A minibinder for Moraxella UmuD, mutation by mutation

The target is UmuD, a subunit of DNA polymerase V from Moraxella: MIPSNDDTDMSVLMSLAKVPAGLPAYNDGQSEEINLNDYLVGRQSDTFVVRCGGYSMLDAGIDKDDLLIIDRSVEPKHFDIVMADLGSEFTIKRLHKFKDGRLELHSENEADPHPNFSFKDGDHMMVVGVVMHVIKSFR

The starting binder has 85 residues: GSYTLRSWSLFIPTEEGNIELVVDEEDEDGEEIITLYIILFPKGKPMQLLVFQFDSDEKDSEGYKIVKALAEYLKELKRPVPVVD

Computed backbone of the complex, before any changes:
């Protein structure tokens, strides 16, 4: 049975089958999938680079194909833009922290709305790191 | 229209700080653009960024030749840049 609605906790599926998230990569006309932990093995830095693949944070100034500098050593604060591991996928979102310990991940694109995510105790979500810089090219 | 993006990176740790090189090769309908990002993480100082970009009209330039040679080398290392939605 596969959970499929708001009353069904996606973390229940992830808890039962723990599937490592994969990351696509741009490669010579062929799609590759990268395991993040394998990608980070051997680096002497908590900082790494990813490519933004979507438009969910457009109103925050992040466009598809922008380069993002992620820092794993920074403690995430309310309103940081973060890279988060949702169990089945990674995402770039605005982090909202509430006094009761709940976390939310918010998209920021009014012209083309994207999902927000809410998490409660026991849900699988990990902040991988904080987005420190966005690098844009206009040519 | 046809669009492709190929991207490779190289991480270079140094005693003075870390360096990330990113090379993007883009092709849009036969119009090629190659971009080198040099991202410097000097110890105790803010990140610094240098960007060198060349289009199809600049294929004879020394800068293009250097960046293209780097791109070919990085392809052999198989270090693509990950994508996150």
């Amino acid at each position: 049975m596969i959970p499929s609605n708001d009353d069904t906790d996606m973390s229940v599926l992830m808890s039962l089958a723990k599937v490592p998230a994969g990351l696509p990569a741009y490669n010579d006309g062929q799609s590759e999938e990268i395991n993040l932990n394998d990608y980070l093995v051997g680096r002497q830095s908590d900082t790494f680079v990813v490519r933004c693949g979507g438009y969910s944070m457009l109103d925050a100034g992040i466009d598809k194909d922008d380069l993002l500098i992620i820092d794993r050593s920074v403690e995430p604060k309310h309103f940081d833009i973060v890279m988060a591991d949702l169990g089945s996928e990674f995402t770039i979102k605005r982090l909202h922290k509430f006094k009761d310990g709940r976390l939310e991940l918010h998209s920021e694109n009014e012209a083309d709305p994207h999902p927000n995510f809410s998490f409660k105790d026991g849900d699988h979500m990990m902040v991988v790191g904080v987005v420190m810089h966005v690098i844009k090219s206009f040519r | 229209g046809s669009y492709t993006l190929r991207s490779w990176s190289l991480f270079i740790p140094t005693e003075e700080g870390n360096i990330e090189l990113v090379v993007d090769e883009e092709d849009e309908d036969g119009e090629e653009i190659i971009t080198l990002y040099i991202i410097l993480f000097p110890k105790g100082k803010p990140m610094q960024l240098l960007v060198f970009q060349f289009d199809s009209d600049e294929k004879d330039s020394e800068g293009y030749k250097i960046v293209k040679a780097l791109a070919e080398y990085l392809k052999e290392l198989k270090r693509p840049v990950p994508v996150v939605d």

The site on the target is mostly strand. It offers hydrophobic side chains such as V49, V50, L67, I69, F90 and I135, the charges of R51 and E32, and a polar loop containing R43, Q44 and S45. The binder meets it with four strands and a C-terminal tail. All structures and binding outcomes here come from a structure prediction model, and none has been measured in an assay.

Every mutation is in the binder, and each candidate is built on and compared with the incumbent, the best design up to that point.

Candidate 1. What does S56->E do in a binder loop? Prediction: It scores above the starting design and becomes the incumbent. Neither serine nor glutamate makes a lasting contact with the target, and elsewhere binder P82 stops packing against target V50. The contacts do not explain the gain.

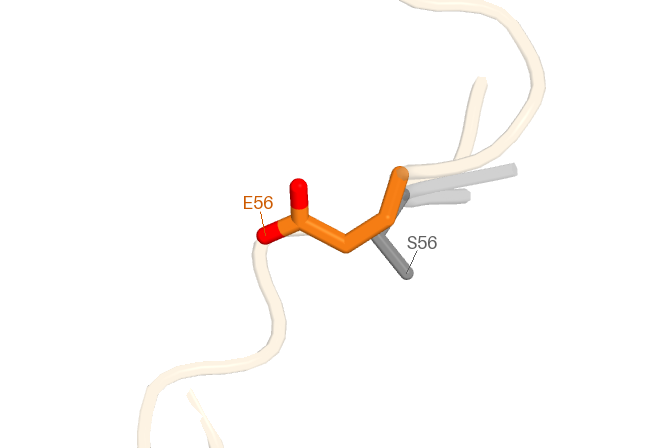
S56->E is shown with no target residue near enough to draw; close-ups colour the old side chain gray, the new one orange and target residues blue. Throughout, dashed lines are the polar contacts of just the one model drawn; the text goes by what most predictions agree on, which may be fewer bonds.

Candidate 2. How does P80->T, in the tail, fare? Prediction: It is expected to destabilize the complex severely and is dropped. The proline rests against target A25 and I34, whereas with threonine the model cannot place the binder reliably. Proline restricts the backbone and offers a nonpolar ring, so the more flexible, more polar threonine may give up both tail shape and packing.

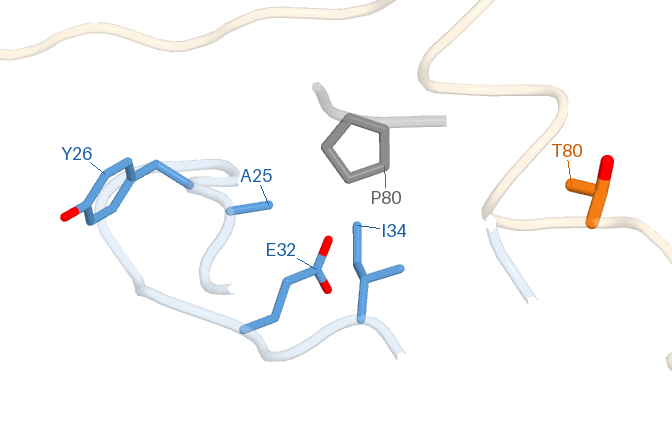
P80->T is overlaid on the incumbent's pose beside target A25, Y26, E32 and I34.

Candidate 3. What follows from L5->R/M47->L/P80->Q/D85->N? Prediction: The set scores far below the incumbent and is discarded. No dependable pose emerges. In the incumbent, binder L5 lies against target R51 and D65, binder M47 against target H133, and binder D85 only grazes the target around G53. Losing the proline is a plausible cause, given candidate 2, and the new arginine might repel target R51, but the four effects cannot be separated.

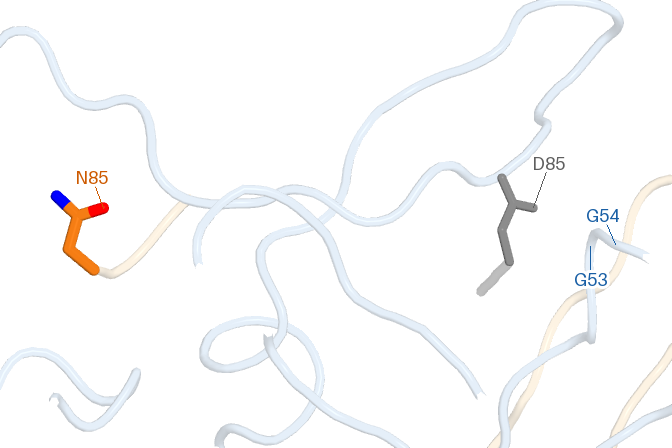
D85->N is overlaid on the incumbent's pose near target G53 and G54.

Candidate 4. What is the effect of N18->R, in the second strand? Prediction: It is predicted to be harmful, so asparagine stays. The asparagine hydrogen-bonds to target S45, while arginine bonds to target T47 instead and the binder shifts. Despite some new packing, binder R6 loses its salt bridge to target D28, and binder P80 and P82 leave target A25 and L23. A long, positive side chain may be a poor match for a loop that already carries target R43.

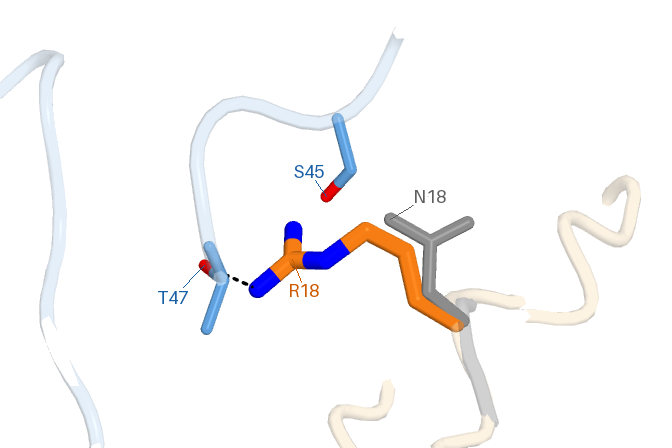
N18->R appears with target S45 and T47, the old binder superimposed on the new pose.

Candidate 5. What happens with F11->N, in the first strand? Prediction: It is predicted to be harmless, scoring about level with the incumbent, and is not adopted. Phenylalanine packs against target R43 and S45, and asparagine keeps only R43. Binder P13 and N18 pick up packing on target Q44 and S45, while binder R79 comes near the like charge of target R43. This polar edge does not seem to need an aromatic ring.

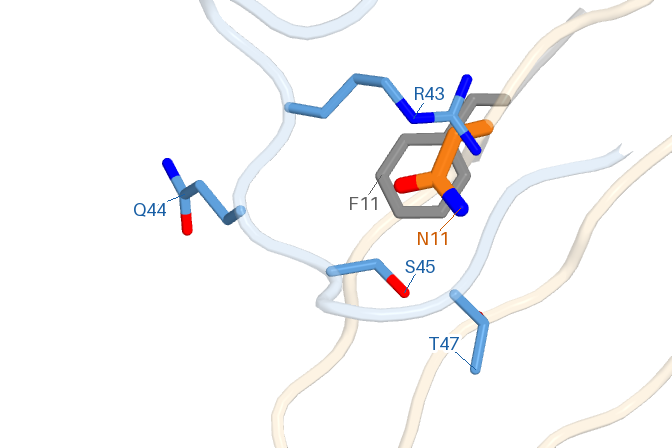
F11->N is shown beside target R43, Q44, S45 and T47.

Candidate 6. How does F11->N/N18->D/K78->R compare? Prediction: The trio is predicted to stabilize the complex, and all three mutations are carried forward. Binder N11 again touches target R43. Position 18 goes from a hydrogen bond with target S45 to packing on target Q44 and S45 and bonding to the backbone of both, a natural role for a short carboxylate. Binder R78 forms a salt bridge with target E32, where lysine had no stable partner. Since F11->N alone was neutral, the other two are the likelier sources of the gain, though neither is tested alone.

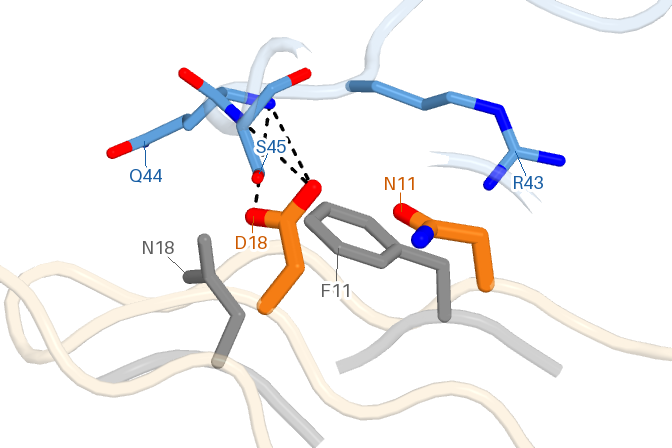
N18->D and F11->N are shown with target R43, Q44 and S45.

Candidate 7. What does D85->L do at the C-terminus? Prediction: The score is essentially unchanged, and the incumbent keeps its aspartate. Both side chains lie against target G53. Elsewhere, binder D18 gains packing on target R43, and the hydrogen bond to target S137 passes from binder Y37 to Q53. An acid and a hydrocarbon doing equally well suggests that the last position is not selective about charge.

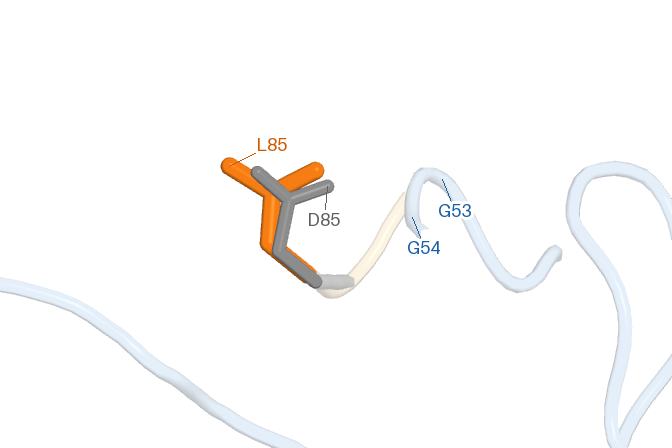
D85->L is shown next to target G53 and G54.

Candidate 8. What comes of N11->R/E15->Y/I39->V/V83->A? Prediction: It is greatly inferior by the score and is rejected. The model settles on no convincing complex. Binder E15 and I39 had only marginal contacts, but binder V83 packed against target P24, Y26 and R51 and made a backbone hydrogen bond to P24. Alanine would offer less surface there, and arginine at 11 would face target R43. Either could contribute, but neither is isolated.

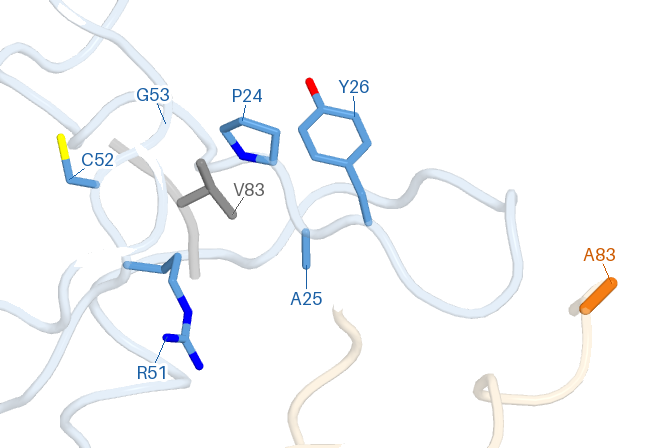
V83->A is overlaid on the incumbent's pose among target P24, A25, Y26 and R51.

Candidate 9. Where does S7->Q/F41->I/P80->I/P82->E land? Prediction: It falls far below the incumbent and is set aside. The binder's placement becomes uncertain. All four original residues touch the target: binder S7 hydrogen-bonds to target N27 and R51, binder F41 covers target T47 and I69, and binder P80 meets target A25 and I34. Binder P82 sits among target L23, I34, Y39 and V50, largely nonpolar surroundings that probably suit glutamate badly. The blame cannot be assigned to one mutation.

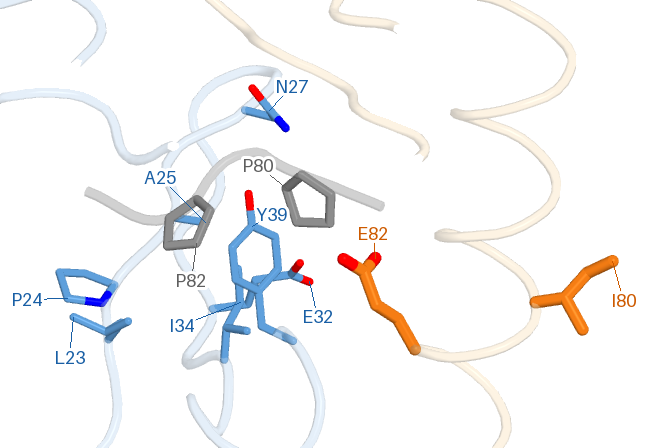
P82->E and P80->I are overlaid on the incumbent's pose near target L23, A25, I34 and Y39.

Candidate 10. What is the result of E15->D/E26->Y/F41->I/V84->A? Prediction: The combination is predicted to be very harmful and is not kept. The pose moves, and the new residues at 15, 26 and 41 hold no lasting contact, which costs the salt bridge from binder E26 to target R139 and the packing of binder F41. Binder V84 had nestled among target V50, M83, F90, T91 and I92, with backbone hydrogen bonds to target R51 and G53; alanine merely brushes R51. Binder N11 and D18 also lose contacts with the polar loop. The smaller side chains may underfill their sites, though their individual effects are unknown.

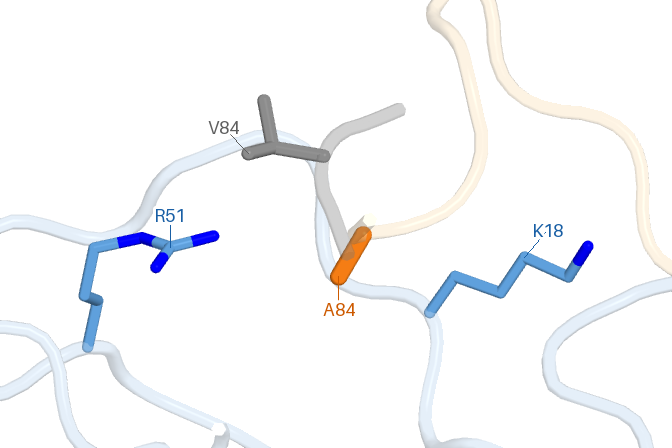
V84->A appears with target K18 and R51, the old binder superimposed on the new pose.

Candidate 11. How does Y37->L/L77->N/R79->K/D85->L perform? Prediction: It is superior by the score, and all four mutations enter the incumbent. In the third strand, tyrosine had packed on target L67 and I135 and hydrogen-bonded to target S137, whereas leucine keeps only I135. Positions 77 and 79 have no persistent target contact before or after, and position 85 stays on target G53, a swap that was neutral alone. Binder W8 gains a hydrogen bond to target N27, while binder P80 leaves target I34. These contacts give no clear reason for the improvement.

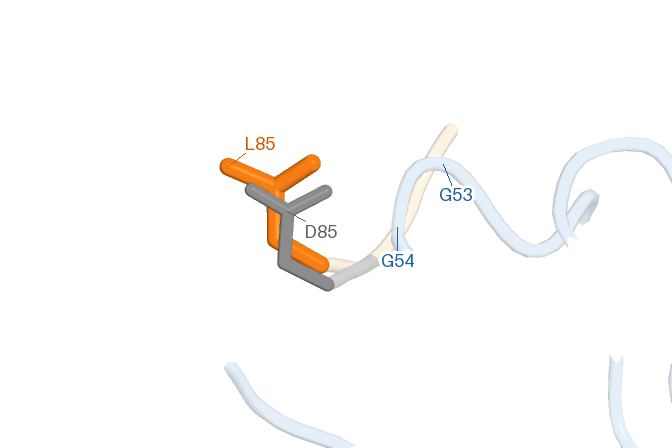
D85->L is drawn alongside target G53 and G54.

Candidate 12. What does V81->F do in the tail? Prediction: It is predicted to destabilize the complex greatly, so valine remains. The valine packs against target V50 and R51, and the phenylalanine variant yields no trustworthy pose. The ring is probably too bulky to let the neighbouring tail backbone pair with the target strand.

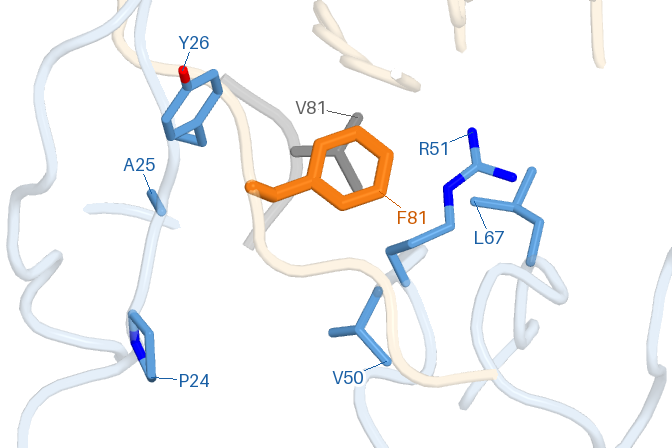
V81->F is overlaid on the incumbent's pose near target Y26, V50, R51 and L67.

Candidate 13. What about V84->G? Prediction: It scores far below the incumbent and is abandoned. The model can no longer position the binder with confidence. Glycine removes the side chain that fills the hollow formed by target V50, M83, F90, T91 and I92, and its flexibility may also undermine the backbone bonds to target R51 and G53. This single mutation supports the suspicion that alanine was too small in candidate 10.

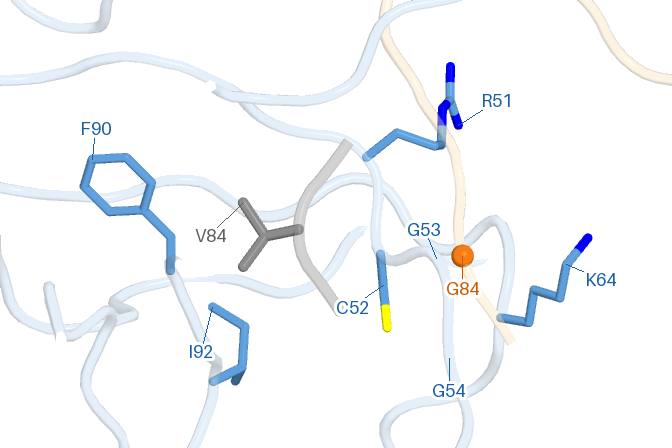
V84->G is overlaid on the incumbent's pose among target R51, G53, F90 and I92.

Candidate 14. How does E20->L/V81->I/L85->G turn out? Prediction: It is inferior by the score and is passed over. In the second strand, leucine retains the glutamate's packing on target V49 but cannot keep its salt bridge to target R43. Isoleucine at 81 adds target V49 and L67 to the valine's contacts, while glycine at 85 hardly reaches the target. The binder shifts, and its N11 loses touch with target R43. The missing salt bridge is a reasonable suspect, but the other mutations may share the cost.

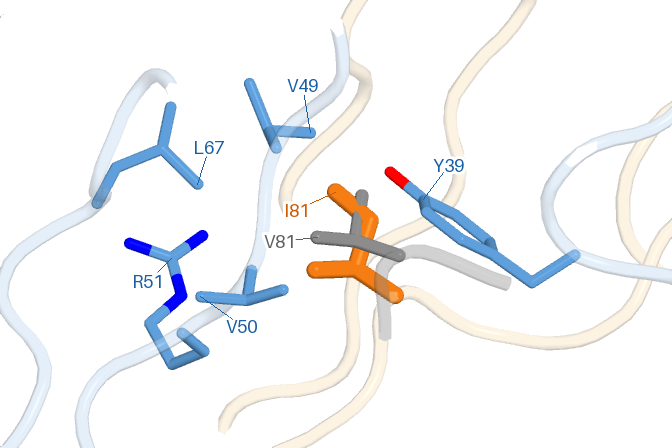
V81->I appears with target V49, V50, R51 and L67, the old binder superimposed on the new pose.

Candidate 15. What is the effect of E20->K? Prediction: It is predicted to be severely harmful, and glutamate is retained. No reliable pose is found. Lysine puts a positive charge where the glutamate paired with target R43, so an attraction probably becomes a repulsion. That fits the milder loss in candidate 14, where this position was merely uncharged.

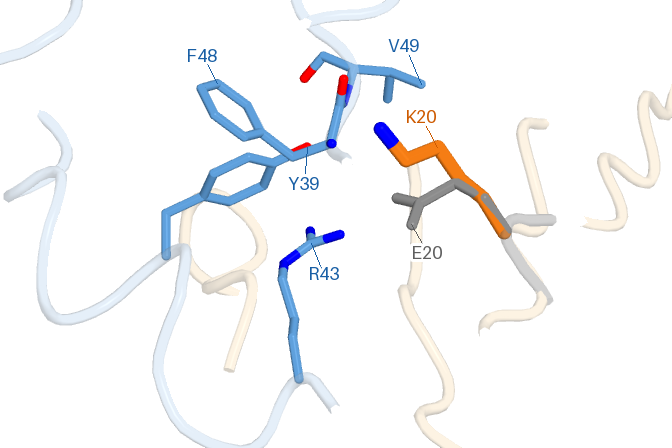
E20->K is overlaid on the incumbent's pose near target Y39, R43, F48 and V49.

Candidate 16. How does S9->R, in the first strand, fare? Prediction: It scores far lower than the incumbent and is turned down. Serine makes only glancing contact with target Y39, yet arginine leaves the model without a credible complex. There may be no room for a long, charged side chain here. A residue with little contact is not necessarily free to grow.

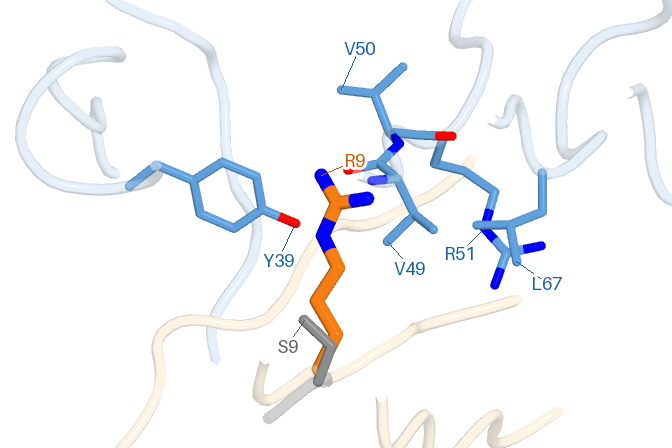
S9->R is overlaid on the incumbent's pose near target Y39, V49, V50, R51 and L67.

Candidate 17. What follows from E20->D/F41->L/R78->L/L85->Y? Prediction: The set is expected to destabilize the complex substantially and is not adopted. Aspartate at 20 still packs on target V49, but hydrogen-bonds to target T47 instead of pairing with target R43, perhaps because it is too short. Leucine at 78 gives up the salt bridge to target E32. Leucine at 41 keeps target T47 and I69, and tyrosine at 85 stays on target G53 while adding a backbone hydrogen bond involving target T91. The two lost salt bridges are a plausible explanation, though neither loss is isolated here.

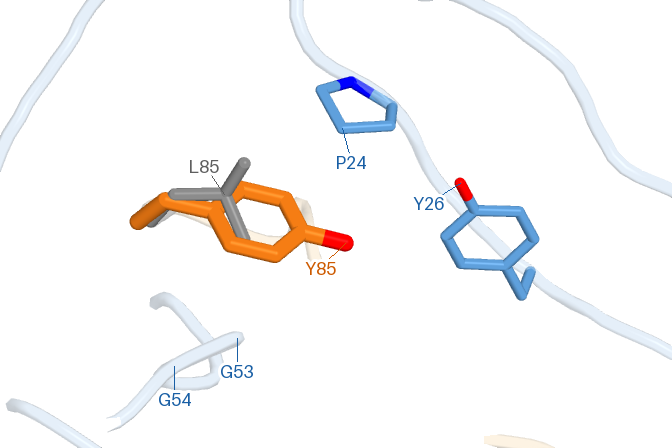
L85->Y is shown with target P24, Y26, G53 and G54.

The best design overall is candidate 11, which scores far above the start and has a confidently predicted interface. It carries F11->N/N18->D/Y37->L/S56->E/L77->N/K78->R/R79->K/D85->L, and its sequence is: GSYTLRSWSLNIPTEEGDIELVVDEEDEDGEEIITLLIILFPKGKPMQLLVFQFDEDEKDSEGYKIVKALAEYLKENRKPVPVVL

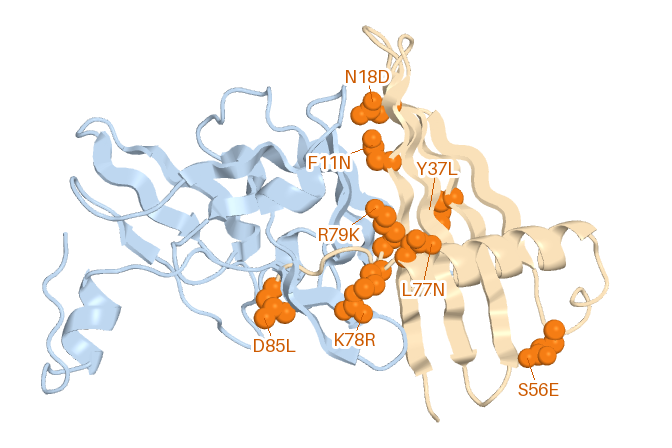
The final complex shows the target in pale blue and the binder in pale orange, with side chains that differ from the start as orange spheres.

What does this target want from a binder? The predictions favor a tail that pairs its backbone with target P24, R51 and G53 and presents compact nonpolar side chains. Single mutations support proline at binder position 80, valine over an aromatic ring at 81, and a valine at 84 to fill the hollow by target F90 and I92. Binder P82 and V83 also carry this contact, though they were changed only in groups.

Around the target's R43 to S45 loop, the predictions favor acids: glutamate at binder position 20 for the salt bridge and, less certainly, aspartate at 18 for the backbone bonds. Arginine at binder position 78, facing target E32, has similarly indirect support. The modelled interface also keeps binder S7 and D24 on target R51, and hydrophobic binder residues at 22, 37, 41, 47 and 49 over target L67, I69, H133 and I135, none of them tested singly.

Binder positions 11 and 85 each tolerate a marked change in chemistry. The predictions argue against a long, positive side chain at binder position 9, 18 or 20, and against replacing the proline at 80, putting a ring at 81 or removing the side chain at 84.